Side-chain replacements in an antibody Fv modelled against a bacterial monooxygenase

The target was a bacterial antibiotic biosynthesis monooxygenase: MYATVRRYDGVTDPREAGRRVQEGFVPIISAVPGVVAYYWIDAGNGVMMSTSVFESRDGAEESNRRAAAWVSDNLASLLPNPPQITAGEVVAHRAA

The starting Fv, numbered sequentially along each chain, was: VH: QVQLQESGPGLVKPSETLSLTCTVSGFSAKDSFAHWVRQAPGKGLEWLGVIFVYAPPKYNTPFTSRLTISVDTSKNQFSLKLSSVTAADTAVYYCARGAGSGLEHWGQGTLVTVSS VL: EIVLTQSPDFQSVTPKEKVTITCRASQSISKGLHWYQQKPDQSPKLLIKHASTLLSGIPSRFSGSGSGTDFTLTINSLEAEDAATYYCQQSYDSPLTFGQGTKLEIK

A model of the two together, with the target as the first chain:
Amino acid sequence: MYATVRRYDGVTDPREAGRRVQEGFVPIISAVPGVVAYYWIDAGNGVMMSTSVFESRDGAEESNRRAAAWVSDNLASLLPNPPQITAGEVVAHRAA
Amino acid sequence: QVQLQESGPGLVKPSETLSLTCTVSGFSAKDSFAHWVRQAPGKGLEWLGVIFVYAPPKYNTPFTSRLTISVDTSKNQFSLKLSSVTAADTAVYYCARGAGSGLEHWGQGTLVTVSS
Amino acid sequence: EIVLTQSPDFQSVTPKEKVTITCRASQSISKGLHWYQQKPDQSPKLLIKHASTLLSGIPSRFSGSGSGTDFTLTINSLEAEDAATYYCQQSYDSPLTFGQGTKLEIK
Repeated sequence: MYATVRRYDGVTDPREAGRRVQEGFVPIISAVPGVVAYYWIDAGNGVMMSTSVFESRDGAEESNRRAAAWVSDNLASLLPNPPQITAGEVVAHRAA
Repeated sequence: QVQLQESGPGLVKPSETLSLTCTVSGFSAKDSFAHWVRQAPGKGLEWLGVIFVYAPPKYNTPFTSRLTISVDTSKNQFSLKLSSVTAADTAVYYCARGAGSGLEHWGQGTLVTVSS
Repeated sequence: EIVLTQSPDFQSVTPKEKVTITCRASQSISKGLHWYQQKPDQSPKLLIKHASTLLSGIPSRFSGSGSGTDFTLTINSLEAEDAATYYCQQSYDSPLTFGQGTKLEIK
């Protein structure tokens, strides 16, 4: 499994960003083969993060391409700074 | 070196379907949102809709019953069809890329005249 | 739908003067406002994105400001080549909308 975390700073309207992601992007990423999980997180103080998990790196890379296009077209006015991105192999996990 | 180019017939008869193609280069159609915008002669800019291959298209409200926007990723092309046209649909039609950070890349536009 | 109202509709100005064009949004759009220049028989050209960010290759005499509902495009020391129609456009929410335009003539 392969995970990607994207951290955004300076977000002024986290509830609206969350609404757009839920309605517009969650369906897109859910259609990528091998998706395991996706979370859009309001960490407070203008910080938001996404966490995605895929069965393989290929799915994660495809999801990154779709996210780049979607964020550029739908969220740029709400996300003033580019994300800090951290990604890698999942070496331990548990799901409920 | 992103380029967009509109093409299609310059004259369409009333009640028929206006059909346009936007051919793109310098990026893959599957990786971008594409917007259609029109401008009637001497008038302002009017947004028509947007397509991204992994999502349903969105259309401006007055056009929801007449407008179809599509993408053909194998040809690197976006398409527009506007049915049941009238003289009010006479305009320059643009395809454009961007939107959340502004529409940075525009085609040259193509004039479509609706006339008997 | 978010309505953008530009002011003025038309302005005739002398070269080297400062020009201010305003755009008012019907609701807050944060900094999701962009400015375009359109010369006759040309496609629109993006000048400023996100209210204040000047695109590469655009002369520094152009600047933008504002957030929320009130936005301004400023042209400091106008040049003859700046004769054009200027549009604001919001990308905060669908449908995307444009202001009605400001036609700028230079004498």

No binding measurements enter this account, and every structure and effect described is a prediction.

The first design, VL Y92→R, was predicted to be strongly deleterious relative to the starting Fv, which served as the template. In CDR-L3, Y92 had rested against target L78 and formed a backbone hydrogen bond to target R20. The variant could not be placed reliably on the target. Arginine removed an aromatic surface and may have been repelled by R20.

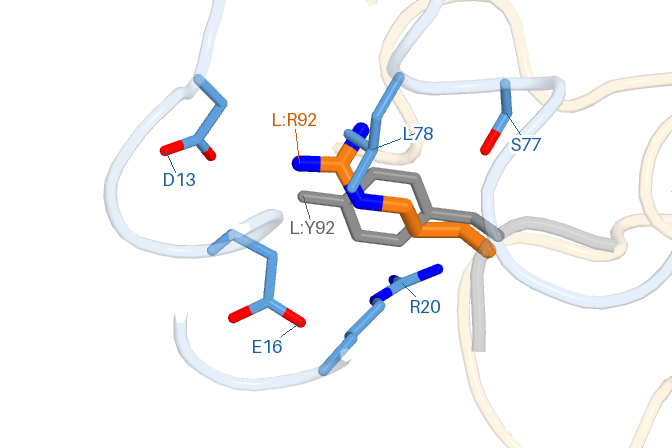
VL Y92→R is overlaid on the template pose, with the old side chain in gray, the new one in orange and target residues, including R20 and L78, in blue. In every panel, a dashed line is a polar contact in that particular model; the text goes by what most predictions agree on, which may be fewer bonds.

VL Y92→T was also computed to be highly unfavorable, and its binding mode was uncertain. Because threonine is uncharged, repulsion could not explain both results at this position. Loss of the ring against target L78 was the likelier common cause.

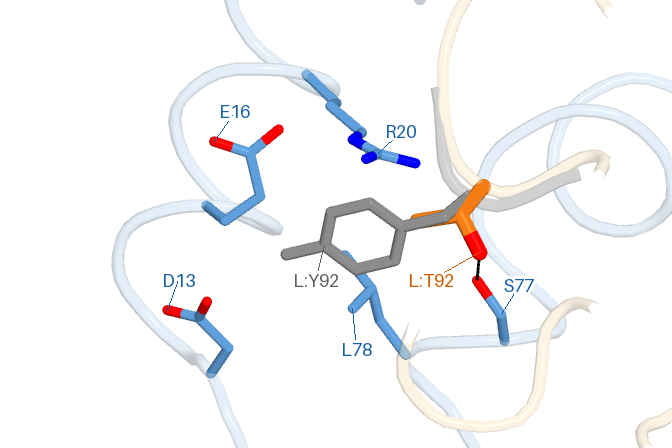
VL Y92→T is shown with target R20, S77 and L78.

Pairing VH F33→N/G98→H was predicted to be very deleterious. F33 in CDR-H1 had lain across the helical target residues A69, W70 and D73, whereas G98 in CDR-H3 only grazed D73. No dependable complex emerged, and either lost aromatic packing or added bulk at the glycine could have been responsible.

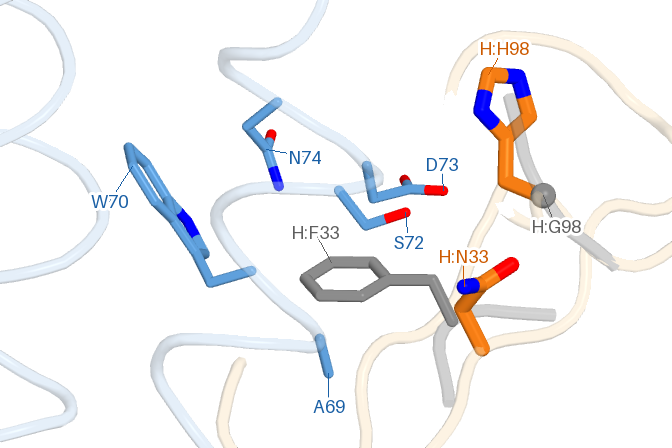
VH F33→N/G98→H is superimposed on the template pose near target A69, W70 and D73.

The design carrying VH G98→A/VL G32→R was computed to be markedly unfavorable. The glycines had made marginal contact with target D73 and, from CDR-L1, target S77, respectively. Larger residues may have crowded the interface, but the model was too uncertain to show this.

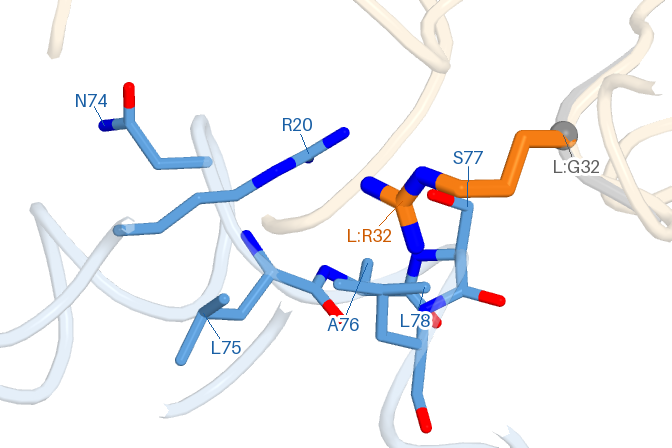
VL G32→R is laid onto the template pose beside target A76, S77 and L78.

For VH K30→E/S101→P, the predicted effect was strongly deleterious. K30 in CDR-H1 had sat near the like-charged target R65, and S101 in CDR-H3 had brushed target S72 and A76. Glutamate should in principle suit a neighboring arginine, while proline could distort the loop. No reliable pose was obtained, and the two effects could not be separated.

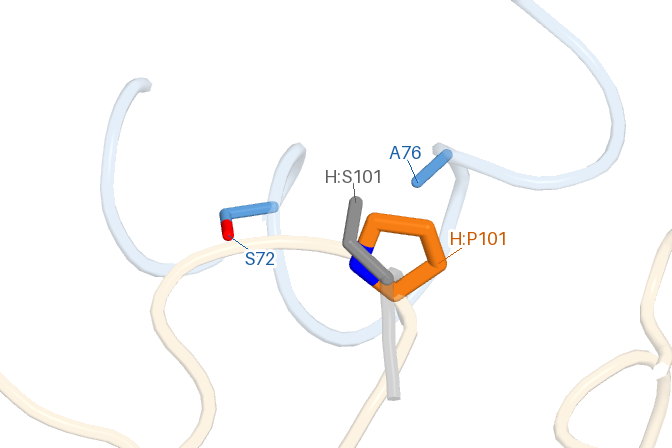
VH S101→P appears on the template pose with target S72 and A76.

VL Y92→K was computed to be very unfavorable and left the complex poorly defined. Lysine, like arginine and threonine, lacks the flat ring that had met target L78, which supported a need for aromatic packing here.

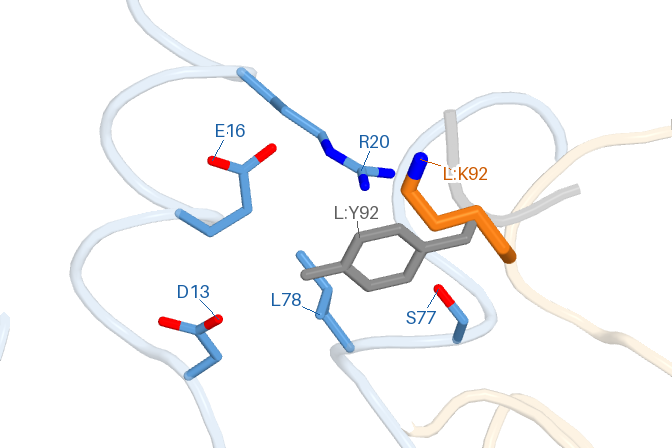
VL Y92→K is drawn with target R20, S77 and L78.

The replacement VH F52→Y was predicted to be beneficial, and this design became the template. In CDR-H2, phenylalanine had packed against target I28, R66 and A69. Tyrosine retained the contacts with I28 and A69, and VH A99 gained a backbone hydrogen bond to target D73. The new hydroxyl had no evident partner, so the benefit may have come from a small shift in how the Fv sat.

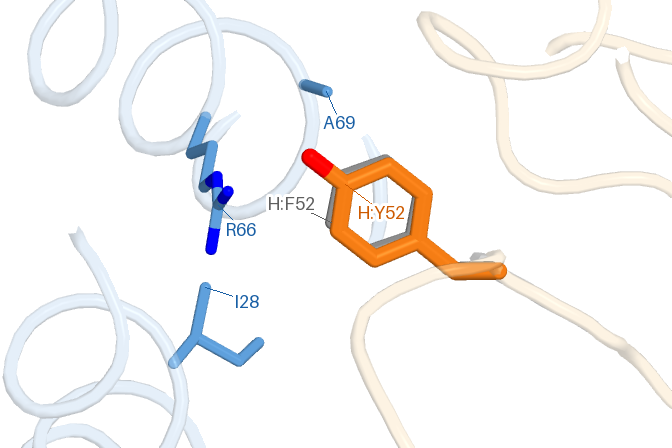
VH F52→Y is shown among target I28, R66 and A69.

On this template, VH F33→R/S101→A was computed to be highly unfavorable. The ring covering target A69, W70 and D73 was removed along with a serine that made little contact, and no credible binding mode remained. Any attraction between arginine and D73 apparently failed to compensate.

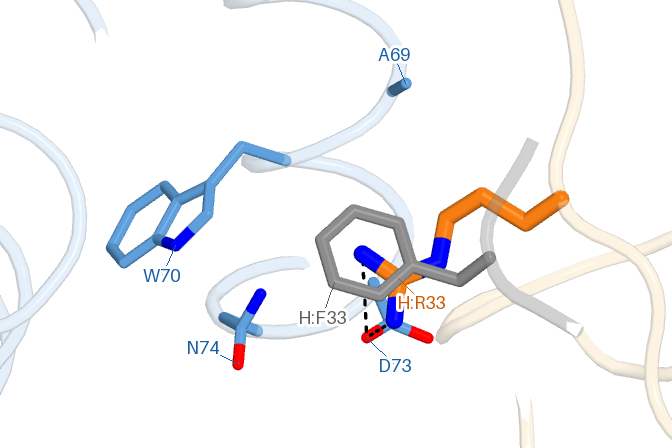
VH F33→R is drawn beside target A69, W70 and D73.

VH Y54→Q was predicted to be severely deleterious. This CDR-H2 tyrosine, hydrogen-bonded to target E62 in the starting Fv, leaned on target R66 in the template. The glutamine variant had no well-defined pose, suggesting that a polar side chain could not stand in for a ring against the arginine.

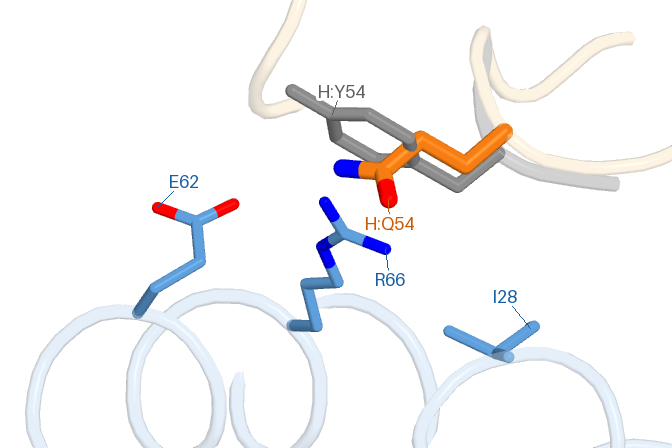
VH Y54→Q is overlaid on the template pose with target I28, E62 and R66.

Combining VH Y52→E/VL G32→F was computed to be strongly unfavorable. It put a charge where tyrosine had covered the nonpolar target I28 and A69, and a large ring where glycine had skimmed target S77. Either could explain why the Fv was no longer placed with confidence.

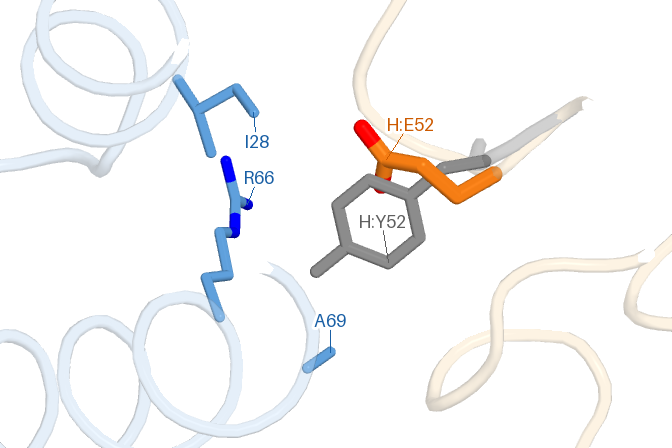
VH Y52→E is set on the template pose near target I28, R66 and A69.

The single replacement VH Y52→V was predicted to be very deleterious as well, and it gave no trustworthy complex. Valine is hydrophobic but probably too short to span target I28 and A69 as phenylalanine and tyrosine had.

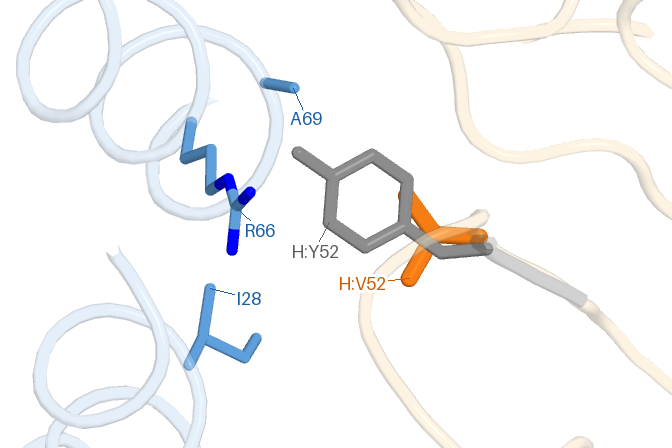
VH Y52→V is superimposed on the template pose with target I28, R66 and A69.

VH V50→N/VL S30→R was computed to be favorable, and both replacements were carried into the template. In CDR-L1, serine had only grazed target S77, whereas the longer arginine formed a salt bridge with D13 in a target loop. In CDR-H2, asparagine gave up the faint contact of valine with target D73 and found no stable partner, while VH K58 gained a hydrogen bond to target N74. The salt bridge was a plausible contributor, although it was not tested alone.

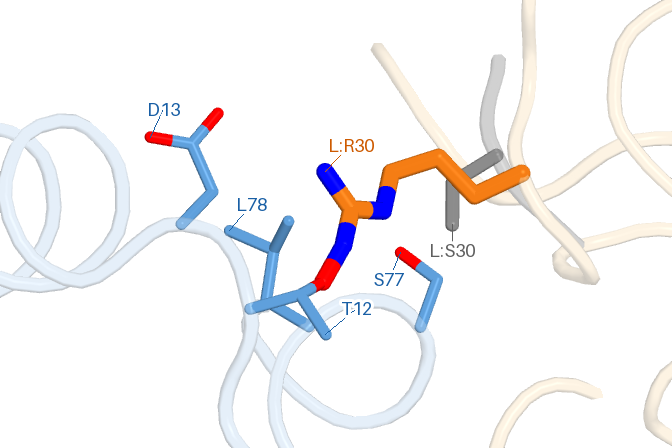
VL S30→R is shown with target T12, D13 and S77.

The predicted effect of VH H35→T/Y54→L was markedly deleterious. H35 in CDR-H1 had hydrogen-bonded to target D73, and Y54 had rested on target R66. Threonine may have been too short for the former role and leucine poorly shaped for the latter, but the new contacts could not be resolved.

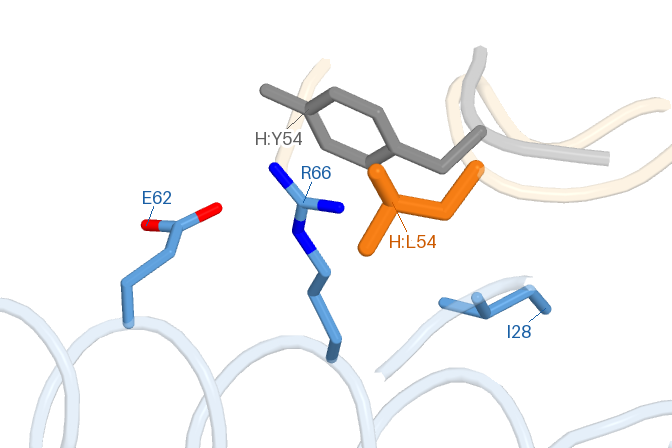
VH Y54→L is laid onto the template pose beside target E62 and R66.

VH D31→V/VL D93→E was computed to be highly unfavorable. In CDR-H1, valine kept a glancing contact with target A69 but not with target R65. In CDR-L3, glutamate brushed target R20 much as aspartate had. VH K30 also ceased to lie near R65. These minor differences did not explain so large an effect.

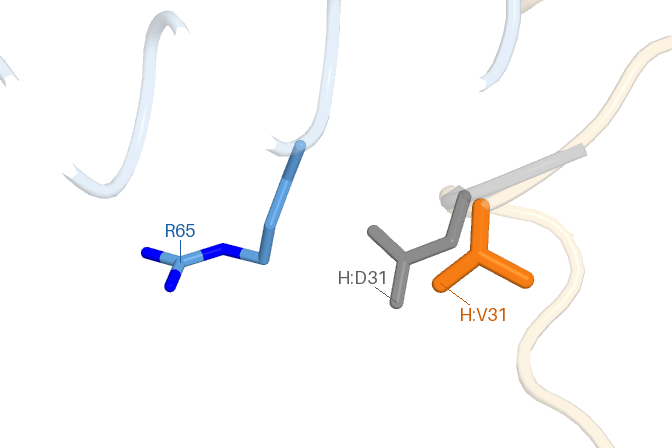
VH D31→V is drawn next to target R65.

VH D31→F alone was predicted to be strongly deleterious. Where aspartate had lightly touched target R65 and A69, the ring packed against R65 and R66. VH Y52 gained a hydrogen bond to the target R66 backbone, and VH K30 no longer approached R65. However, the hydrogen bond from VH H35 to target D73 disappeared. That loss, or removal of a negative charge near the target arginines, may have outweighed the added packing.

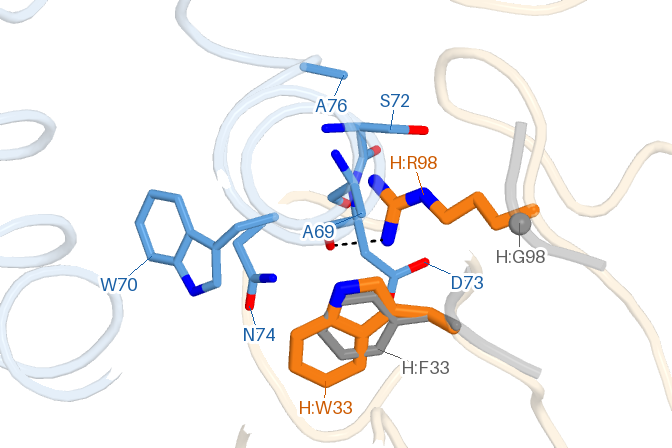
VH D31→F is shown with target E62, R65 and R66.

The design with VH F33→W/G98→R was computed to be very unfavorable. Tryptophan still covered target A69 and D73 and hydrogen-bonded to the A69 backbone, but no longer packed against target W70. Unlike glycine, arginine engaged D73 closely, through packing and a salt bridge, and bonded to the backbone of target S72 and D73. VH N50 also gained a hydrogen bond to D73. The added contacts did not account for the outcome, which may have reflected lost W70 packing or the cost of accommodating larger residues.

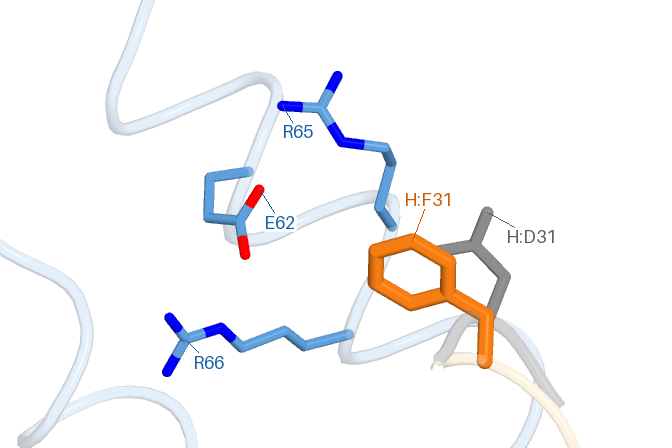
VH F33→W/G98→R is drawn with target A69, W70, S72 and D73.

VH G98→R/VL G32→L was predicted to be severely deleterious. Bulky residues replaced the glycines bordering target D73 and S77, and the binding mode became uncertain. Every design that altered either glycine fared poorly, consistent with limited room, although neither was ever replaced alone.

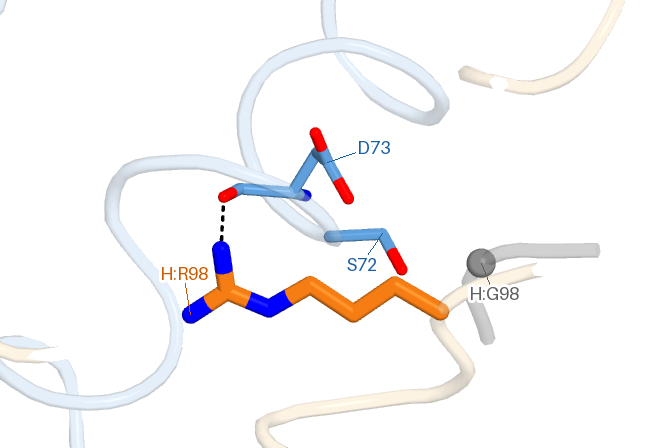
VH G98→R appears beside target S72 and D73.

VH A99→G/VL S94→K was predicted to be beneficial, and both replacements were retained. In CDR-L3, serine had lacked a stable partner, whereas lysine formed a salt bridge with target D73 and a hydrogen bond to target N74. In CDR-H3, glycine skimmed target S72 and D73 as alanine had. Elsewhere, VH N50 bonded to D73, VL Y92 packed against target S77, and VH K58 lost its bond to N74. The lysine offered the most direct explanation, but a contribution from the more flexible glycine could not be excluded.

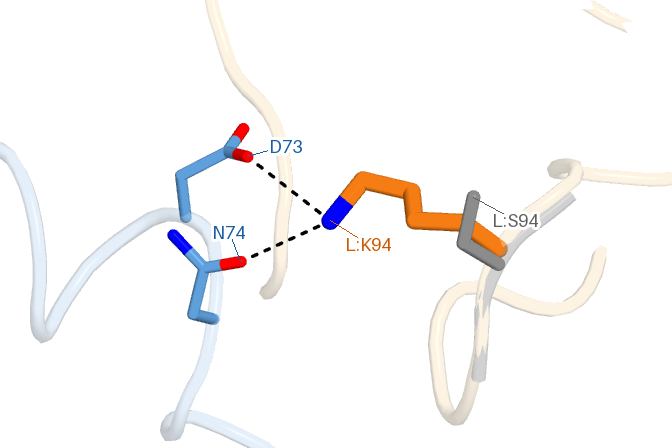
VL S94→K is shown with target D73 and N74.

The best design overall combined VH V50→N/F52→Y/A99→G with VL S30→R/S94→K. It was computed to be far more favorable than the starting Fv, and its interface was modelled with confidence.

Its sequence was: VH: QVQLQESGPGLVKPSETLSLTCTVSGFSAKDSFAHWVRQAPGKGLEWLGNIYVYAPPKYNTPFTSRLTISVDTSKNQFSLKLSSVTAADTAVYYCARGGGSGLEHWGQGTLVTVSS VL: EIVLTQSPDFQSVTPKEKVTITCRASQSIRKGLHWYQQKPDQSPKLLIKHASTLLSGIPSRFSGSGSGTDFTLTINSLEAEDAATYYCQQSYDKPLTFGQGTKLEIK

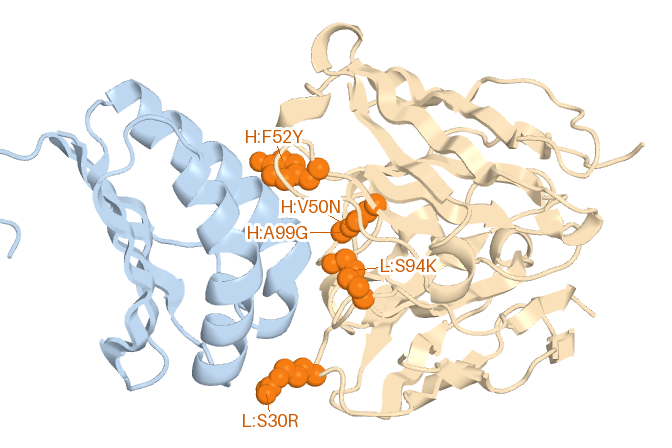
The whole final complex is shown with the target in pale blue, the Fv in pale orange and the side chains that differ from the start as orange spheres.

Against this target, the predictions favored aromatic side chains over the helical surface: VH F33 on target A69, W70 and D73, VH Y52 on target I28 and A69, VH Y54 on target R66, and VL Y92 beside target R20 and S77. They also favored polar partners around target D73, supplied by VH H35, VH N50 and VL K94, along with a backbone hydrogen bond between VH G100 and target S72. Long basic residues featured in improved designs where they replaced little-used serines and reached a target aspartate, as VL R30 did with D13 and VL K94 with D73.

The predictions argued most clearly against nonaromatic residues at VH 52, VH 54 and VL 92, and against a hydrophobic replacement for VH D31. On the evidence of paired replacements only, they also favored keeping VH F33 and the glycines at VH 98 and VL 32. Extra contacts from bulkier residues were not enough to improve predicted binding in the designs that gave up an existing contact with target W70 or D73.